Nanobody design against a C-type lysozyme inhibitor domain-containing protein

The target is a C-type lysozyme inhibitor domain-containing protein, or possibly one domain of it. The site of interest combines several strands with their neighbouring loops, and the binder is a nanobody (VHH).

Target sequence: MKKLLAVAPFALLLSACATNAPITTTPETNTQPVVQSFTCEDNGQLTAAYTANGQTANLNVTLPKVGLTNAKITMEQAVSGSGARYVNNVNPKTTYDWHTKADYGIMTITSDNGQQYQVNCQL

Starting nanobody: QVQLVESGGALVQPGGSLRLSCAASGFTIKDYTMRWYRQAPGKEREWVAGISSDSGDTSYEDSVKGRFTISRDDARNTVYLQMNSLKPEDTAVYYCAKQVLRRGAPASYYWGQGTQVTVSS

The two are predicted to dock like this:
């Protein structure tokens, strides 16, 4: 579990123009997301774009065997012993689990009947 | 400590609308999936809607799709459920939930106290 100090600059205006550039003192000098492109088993393809704080992964997933074509899947970071683990279970009947370490990742999709589909992906 | 407080439940006639709110404290909802569940009398608690971190993804149980909308206001640390075209079968206690994810373990949840929604003519 990450002890993130939530410095709360939530005087954030709803229209985020003009006044609100919460320019932190640039420990993040570049806010562009890190994007990785993976080739997966079963003719799959997966791109992952991570937010700067690493708490969210935005995936684009093509896995023909399970009927996914350019599926956008937004994932939250979960606790992991090694590497990075991301989960989407916004619908609890389908869990997407993306576990990545160095140059590889594993996508596991779990259905509500407990059936799992798993593919290895490589940069 | 994590707390979730639901509000906005009321008695309404069929076809009516309600907006439920879930105020969170003890954590910042921005980075987490948030969900609504409901429990009708004599039934198990059932999932209604979910919204991912960063509002990138929403999903709905089939019986509410098109009628209910989940949203979040991360600045106010609050999740909403807009309920339109309400039906008697929507009568339930509605709960906001934060999931706790651990590797290799079943998911667990923080729950609010719930807010009663009654749809009756």
């Amino acid at each position: 579990m990450k002890k993130l100090l939530a410095v709360a600059p939530f005087a954030l205006l709803l229209s985020a123009c003009a006044t609100n550039a919460p320019i932190t003192t640039t420990p993040e000098t570049n806010t562009q997301p890190v994007v990785q492109s993976f080739t997966c088993e079963d003719n799959g393809q997966l791109t992952a774009a991570y937010t700067a704080n690493g708490q969210t992964a935005n995936l684009n997933v093509t896995l023909p065997k399970v009927g996914l074509t350019n599926a956008k899947i937004t994932m939250e970071q979960a606790v992991s012993g090694s590497g990075a683990r991301y989960v989407n279970n916004v619908n609890p009947k389908t869990t997407y689990d993306w576990h990545t370490k160095a140059d590889y990742g594993i996508m596991t999709i779990t259905s509500d009947n407990g059936q799992q589909y798993q593919v290895n992906c490589q940069l | 400590q994590v707390q979730l407080v639901e509000s906005g439940g009321a008695l309404v006639q069929p076809g009516g609308s309600l907006r439920l709110s879930c105020a969170a404290s003890g954590f910042t909802i921005k980075d987490y999936t948030m969900r609504w569940y409901r429990q009708a009398p004599g039934k198990e608690r059932e999932w209604v809607a979910g919204i991912s971190s960063d509002s990138g993804d929403t999903s709905y149980e089939d019986s509410v799709k098109g009628r209910f909308t989940i949203s979040r206001d991360d600045a106010r640390n609050t999740v909403y459920l807009q309920m339109n075209s309400l039906k008697p079968e929507d009568t339930a206690v509605y709960y906001c939930a934060k999931q706790v994810l651990r590797r290799g373990a079943p998911a667990s949840y923080y729950w609010g106290q719930g807010t009663q929604v009654t749809v009756s003519s």

Numbering runs sequentially along each chain, without an antibody scheme. The target's strands supply T56, K72, T74, E76, R85, V87 and N88, and its loops supply N53, Q55, A78 to G81 and N89 to K93. Binding has not been measured; all structures and outcomes here are computed predictions.

Each candidate makes substitutions in the best nanobody so far, called the baseline. They carry forward only if the candidate improves on it.

1. S53T, Q99Y and R103N together are expected to reduce affinity. In CDR2, S53 gives up a hydrogen bond to target T56, and in CDR3, Q99 gives up one to target N89. All three new residues only graze the target, and binder L101 loses its packing against target A78. The missing bonds are a plausible cause, though no substitution is isolated.

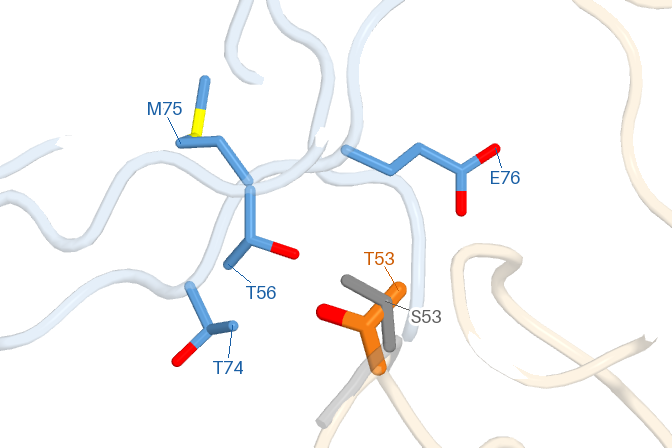
S53T near target T56, T74 and E76, with the old side chain in gray, the new one in orange and target residues in blue. Only one of the repeated predictions is pictured each time, with dashes for its possible hydrogen bonds; the text follows the consensus of the predictions, so the two can differ.

2. D57E leaves predicted affinity about the same. The longer acidic side chain in CDR2 keeps the hydrogen bond to target N88, adds one to the backbone of target T74 and rests against target V90. These extra contacts bring no clear benefit.

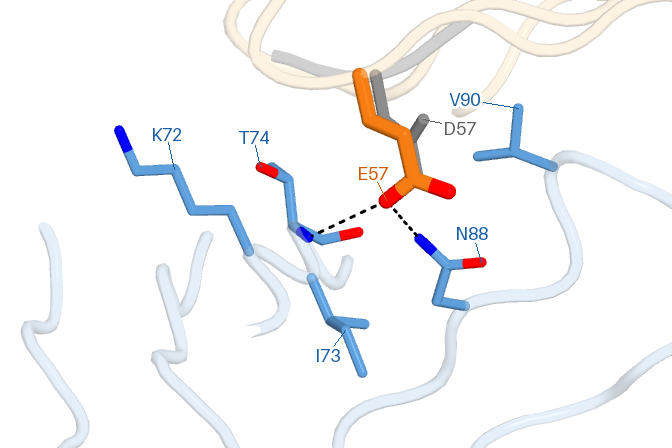
D57E beside target T74, N88 and V90.

3. With T33L and I51V, expected affinity falls sharply. In the baseline, CDR1 residue T33 hydrogen-bonds to target E76 and packs against target V90, which CDR2 residue I51 only brushes. The candidate cannot be placed reliably on the target. Leucine branches farther from the backbone than threonine and may fit poorly, but I51V could also be responsible.

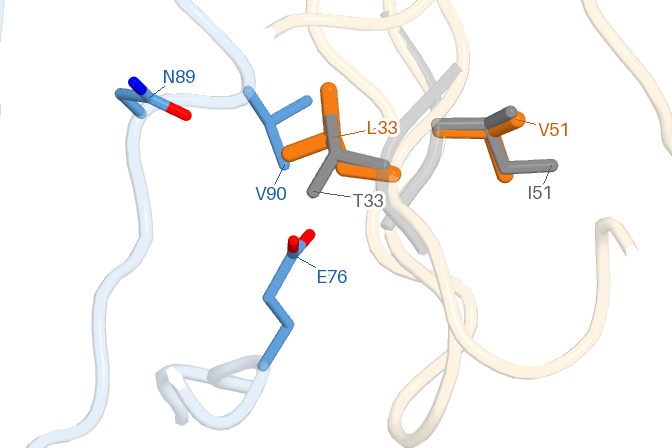
T33L and I51V laid onto the baseline's pose, near target E76, N89 and V90.

4. G56S and R103Y are expected to have little effect on affinity. In CDR2, S56 gains a hydrogen bond to target T74. In CDR3, Y103 replaces a loosely engaged arginine, pairs its backbone with that of target V79 and lies against target S80. Binder S53 loses its bond to target T56, which may offset the gains.

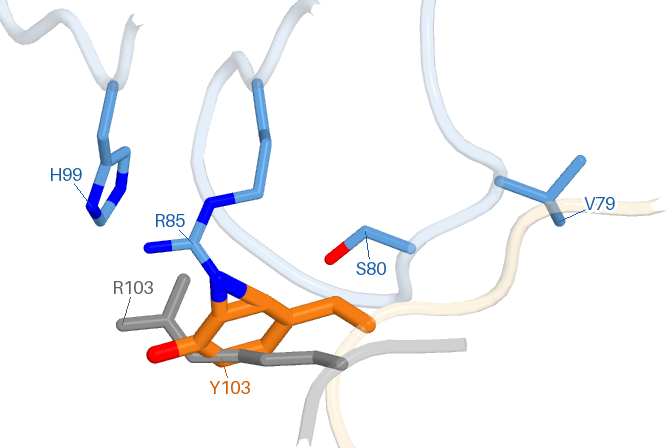
R103Y with target V79, S80 and R85.

5. Combining R35K, Q99H and R103M produces no clear change in predicted affinity. Like the residues they replace, K35 in CDR1 and H99 in CDR3 both hydrogen-bond to target N89, although lysine bonds only to its backbone. Binder M103 meets target S80. Keeping polar partners for N89 may explain the tolerance.

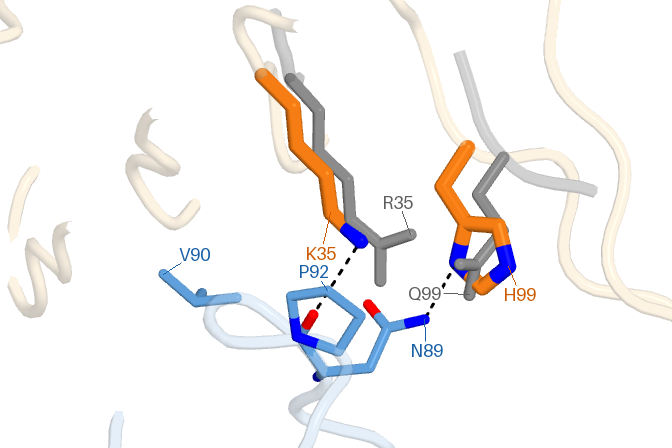
R35K and Q99H facing target N89, V90 and P92.

6. S52H alone is expected to reduce affinity greatly. The small CDR2 serine sits against target T74, and with histidine there is no dependable model of the complex. A reasonable inference is that this spot lacks room for a ring.

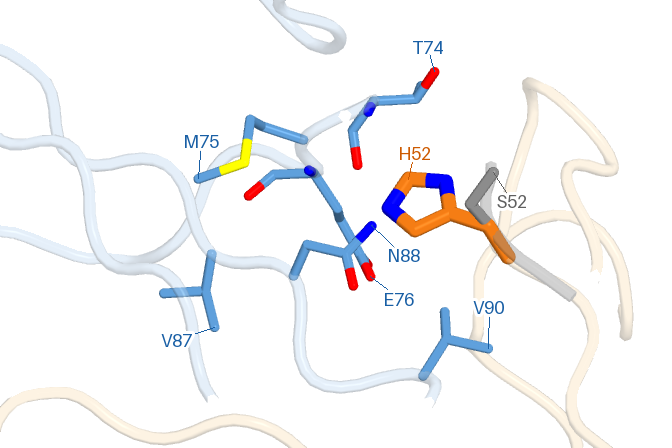
S52H among target T74, E76, N88 and V90.

7. G56Y with R103Y is expected to enhance affinity, and both enter the baseline. Where glycine had no side chain to offer, Y56 packs against target K72, and binder D54 gains a salt bridge to that same lysine. Binder Y103 only skims target V79 to G81 and R85. Since candidate 4 also has R103Y, the comparison points to tyrosine at 56, whose ring may steady the lysine for charge pairing.

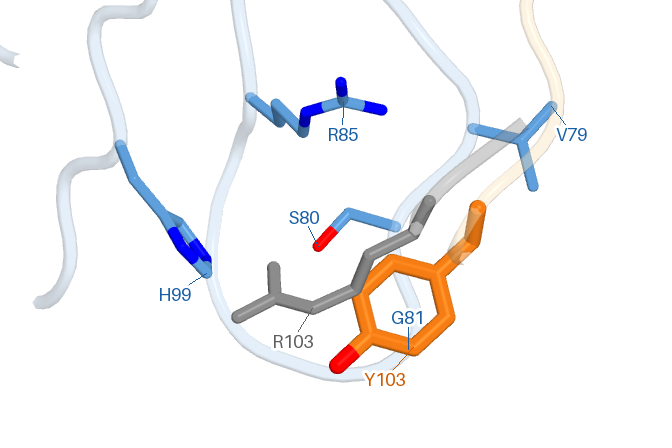
R103Y alongside target V79, S80, G81 and R85.

8. R35T, S53N and Y56W lower the predicted affinity. Binder N53 gains hydrogen bonds to target T56 and the M75 backbone, but the short T35 loses arginine's hold on target N89. Binder W56 makes only glancing contact with target K72, and the salt bridge from binder D54 disappears. The losses appear to outweigh the gains.

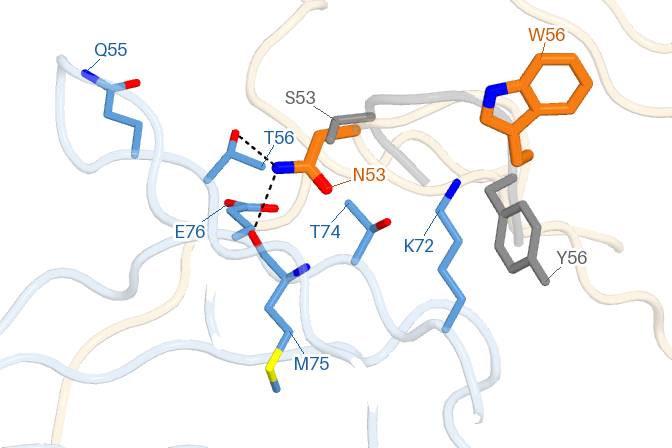
S53N and Y56W near target T56, K72, M75 and E76.

9. D31Y is expected to reduce affinity. Both aspartate and tyrosine at this CDR1 position lie against target Q55, so the contacts do not explain the result.

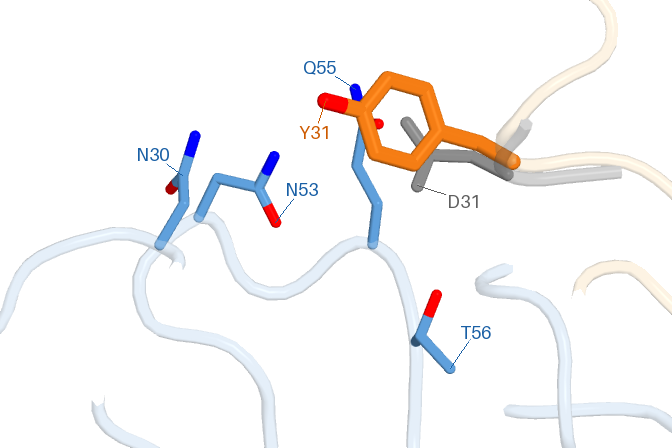
D31Y next to target N53, Q55 and T56.

10. After S59N and Y103M, modelled affinity declines. In CDR2, N59 still touches target N91 but lacks serine's hydrogen bond to it. Binder M103 packs against target S80, as it does in candidate 5. The lost bond is a possible cause, though removing the tyrosine may matter too.

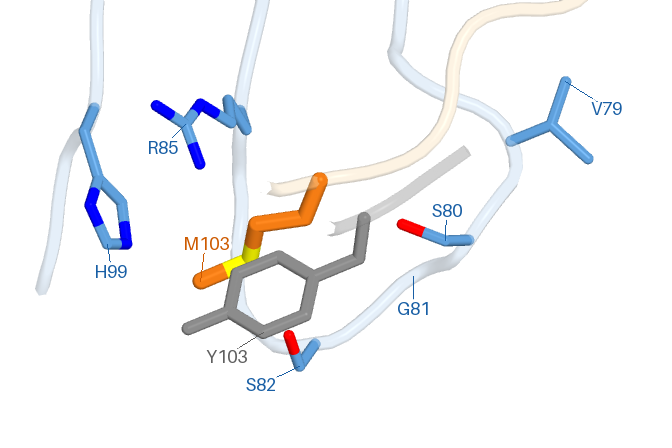
Y103M with target V79, S80, G81 and R85.

11. D31A paired with R35Q is expected to reduce affinity. Binder A31 retains the contact with target Q55. Binder Q35 bonds to the backbones of target N89 and V90, but loses arginine's packing against N89 and the bond to its side chain. A shorter, neutral residue may serve this loop less well, although either substitution could contribute.

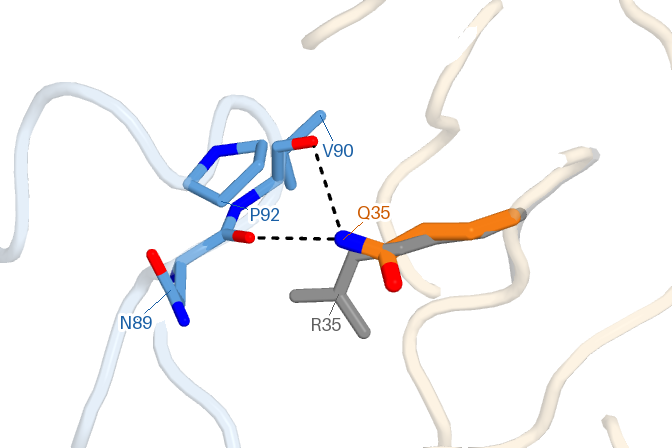
R35Q opposite target N89, V90 and P92.

12. T33I is expected to enhance affinity and joins the baseline. Isoleucine gives up threonine's side-chain hydrogen bond to target E76 but keeps the backbone bond and the packing against target V90. In CDR3, L101 gains a backbone hydrogen bond with target V79, and Y103 settles against target R85. The hydroxyl thus seems dispensable. Threonine and isoleucine both branch at the beta carbon, unlike the leucine of candidate 3, which suggests that shape matters here.

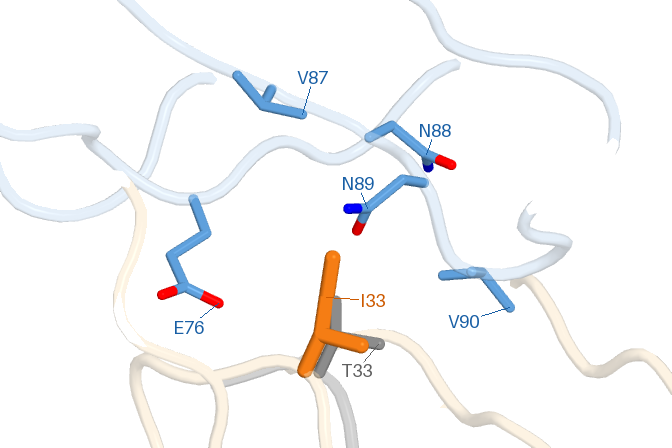
T33I among target E76, N88 and V90.

13. D31S and L101V bring a steep drop in predicted affinity, with no trustworthy placement of the nanobody. In the baseline, D31 hydrogen-bonds to target N53, while L101 covers target E76, A78 and V87. Valine may be too short to span that patch, but its effect cannot be separated from that of D31S.

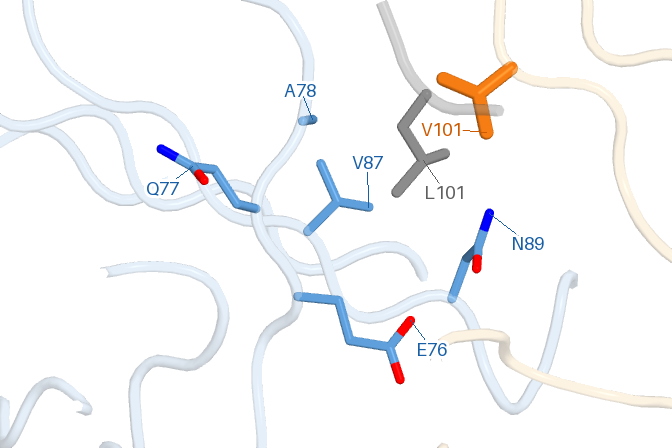
L101V over target E76, A78 and V87.

14. Y32K plus R35N is expected to reduce affinity substantially. In CDR1, K32 rests against target E76 much as tyrosine does. Binder N35, however, scarcely reaches target N89 and makes neither of arginine's hydrogen bonds. This is the clearest contact loss and fits a need for length at 35.

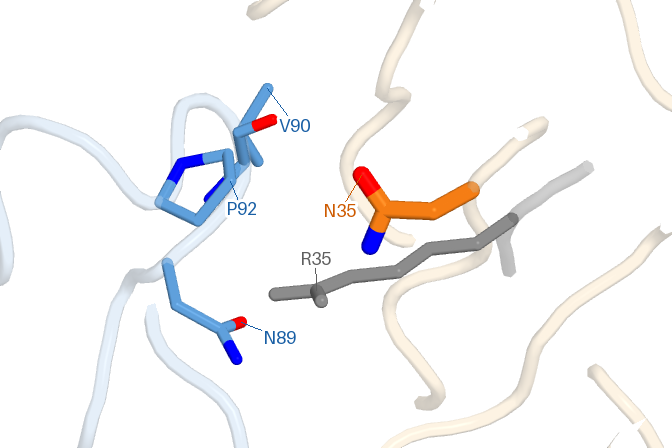
R35N near target N89, V90 and P92.

15. With R35S, D57T and T58D, predicted affinity is far lower, and the model settles on no convincing complex. Baseline R35 and D57 hydrogen-bond to target N89 and N88 respectively, while T58 only brushes target V90. Changing the partners of two adjacent target residues at once may undo this part of the interface.

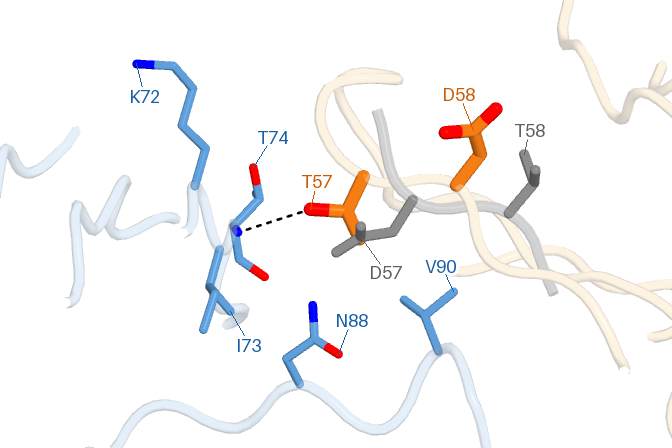
D57T and T58D beside target T74, N88 and V90.

16. Y56R and Y103T are expected to reduce affinity markedly. Binder T103 keeps a backbone bond with target V79 but loses the ring's contact with target R85. Binder R56 finds no stable partner, and the salt bridge from binder D54 to target K72 is lost. Placing a positive charge near that lysine may be unfavorable.

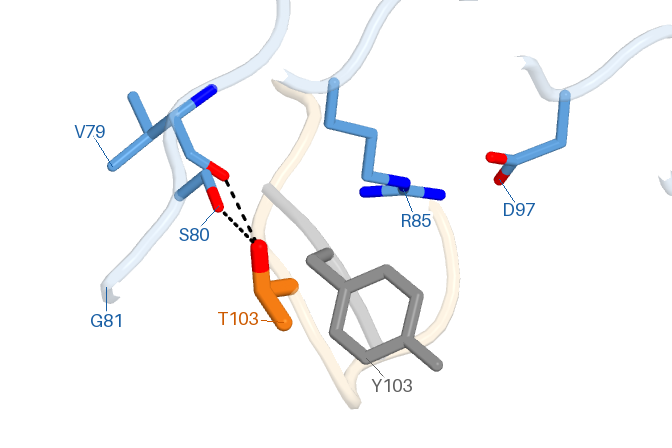
Y103T with target V79, S80, G81 and R85.

17. For D31E with I51L, the prediction is a large loss of affinity. Binder E31 loses aspartate's hydrogen bond to target N53 and its packing against target Q55. Position 51 hardly contacts the target either way, yet nearby binder D54 loses its links to target K72 and T74. These conservative substitutions may therefore shift CDR2 indirectly.

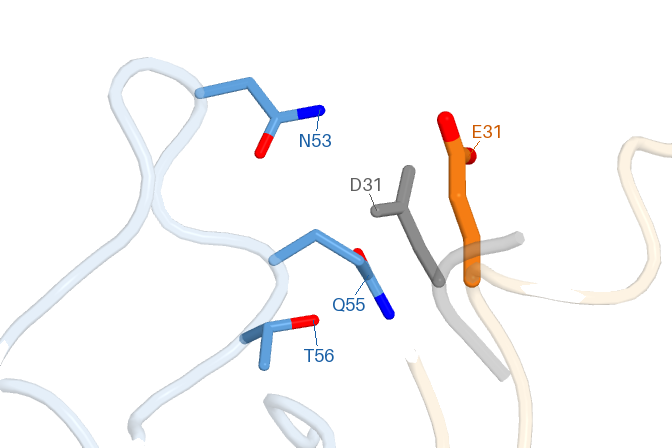
D31E next to target N53, Q55 and T56.

18. Y32H, D57E and L101Y together are expected to enhance affinity greatly, and all three are kept. Binder Y101 covers target E76, A78 and V87 as leucine does, adds packing against V79 and hydrogen-bonds to E76. Binder R35 trades some contact with target N89 for a salt bridge to E76. Binder H32 touches the target more lightly than tyrosine, and E57 keeps aspartate's partners. Fuller engagement of target E76 is a plausible explanation, though L101Y is never tested alone.

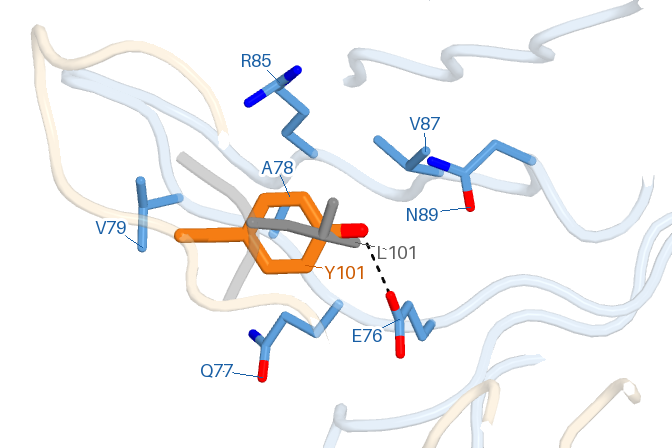
L101Y over target E76, A78, V79 and V87.

Candidate 18 is the best design overall, with predicted affinity far above that of the start. It carries Y32H, T33I, G56Y, D57E, L101Y and R103Y.

Final nanobody: QVQLVESGGALVQPGGSLRLSCAASGFTIKDHIMRWYRQAPGKEREWVAGISSDSYETSYEDSVKGRFTISRDDARNTVYLQMNSLKPEDTAVYYCAKQVYRYGAPASYYWGQGTQVTVSS

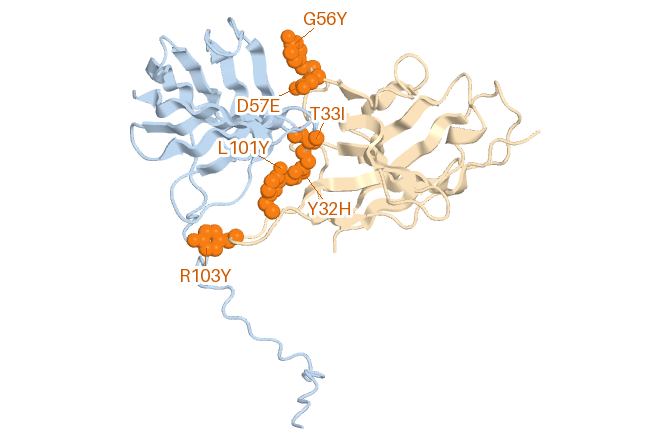
The whole final complex, with the target in pale blue, the binder in pale orange and side chains that differ from the start as orange spheres.

The predictions favor a binder that surrounds target E76 with polar partners while covering the nonpolar surface nearby. That means beta-branched isoleucine at 33 against target V90, a long, positive residue at 35 that reaches target E76 and N89, and a large residue at 101, where tyrosine offers both packing and a hydrogen bond.

In CDR2, they favor tyrosine at 56 and aspartate at 54 around target K72, either acidic residue at 57 for target N88, and small serines at 52 and 59. In CDR1, aspartate at 31 suits the polar patch of target N53, Q55 and T56. Tyrosine at binder position 103 lies along target S80 and G81, but its individual benefit is unproven.

The substitutions most clearly disfavored are those that put a ring at binder position 52 or 31. With less certainty, because the evidence comes from combined substitutions, the predictions also argue against shortening 35 or 101, placing leucine at 33 or a positive charge at 56, and altering I51.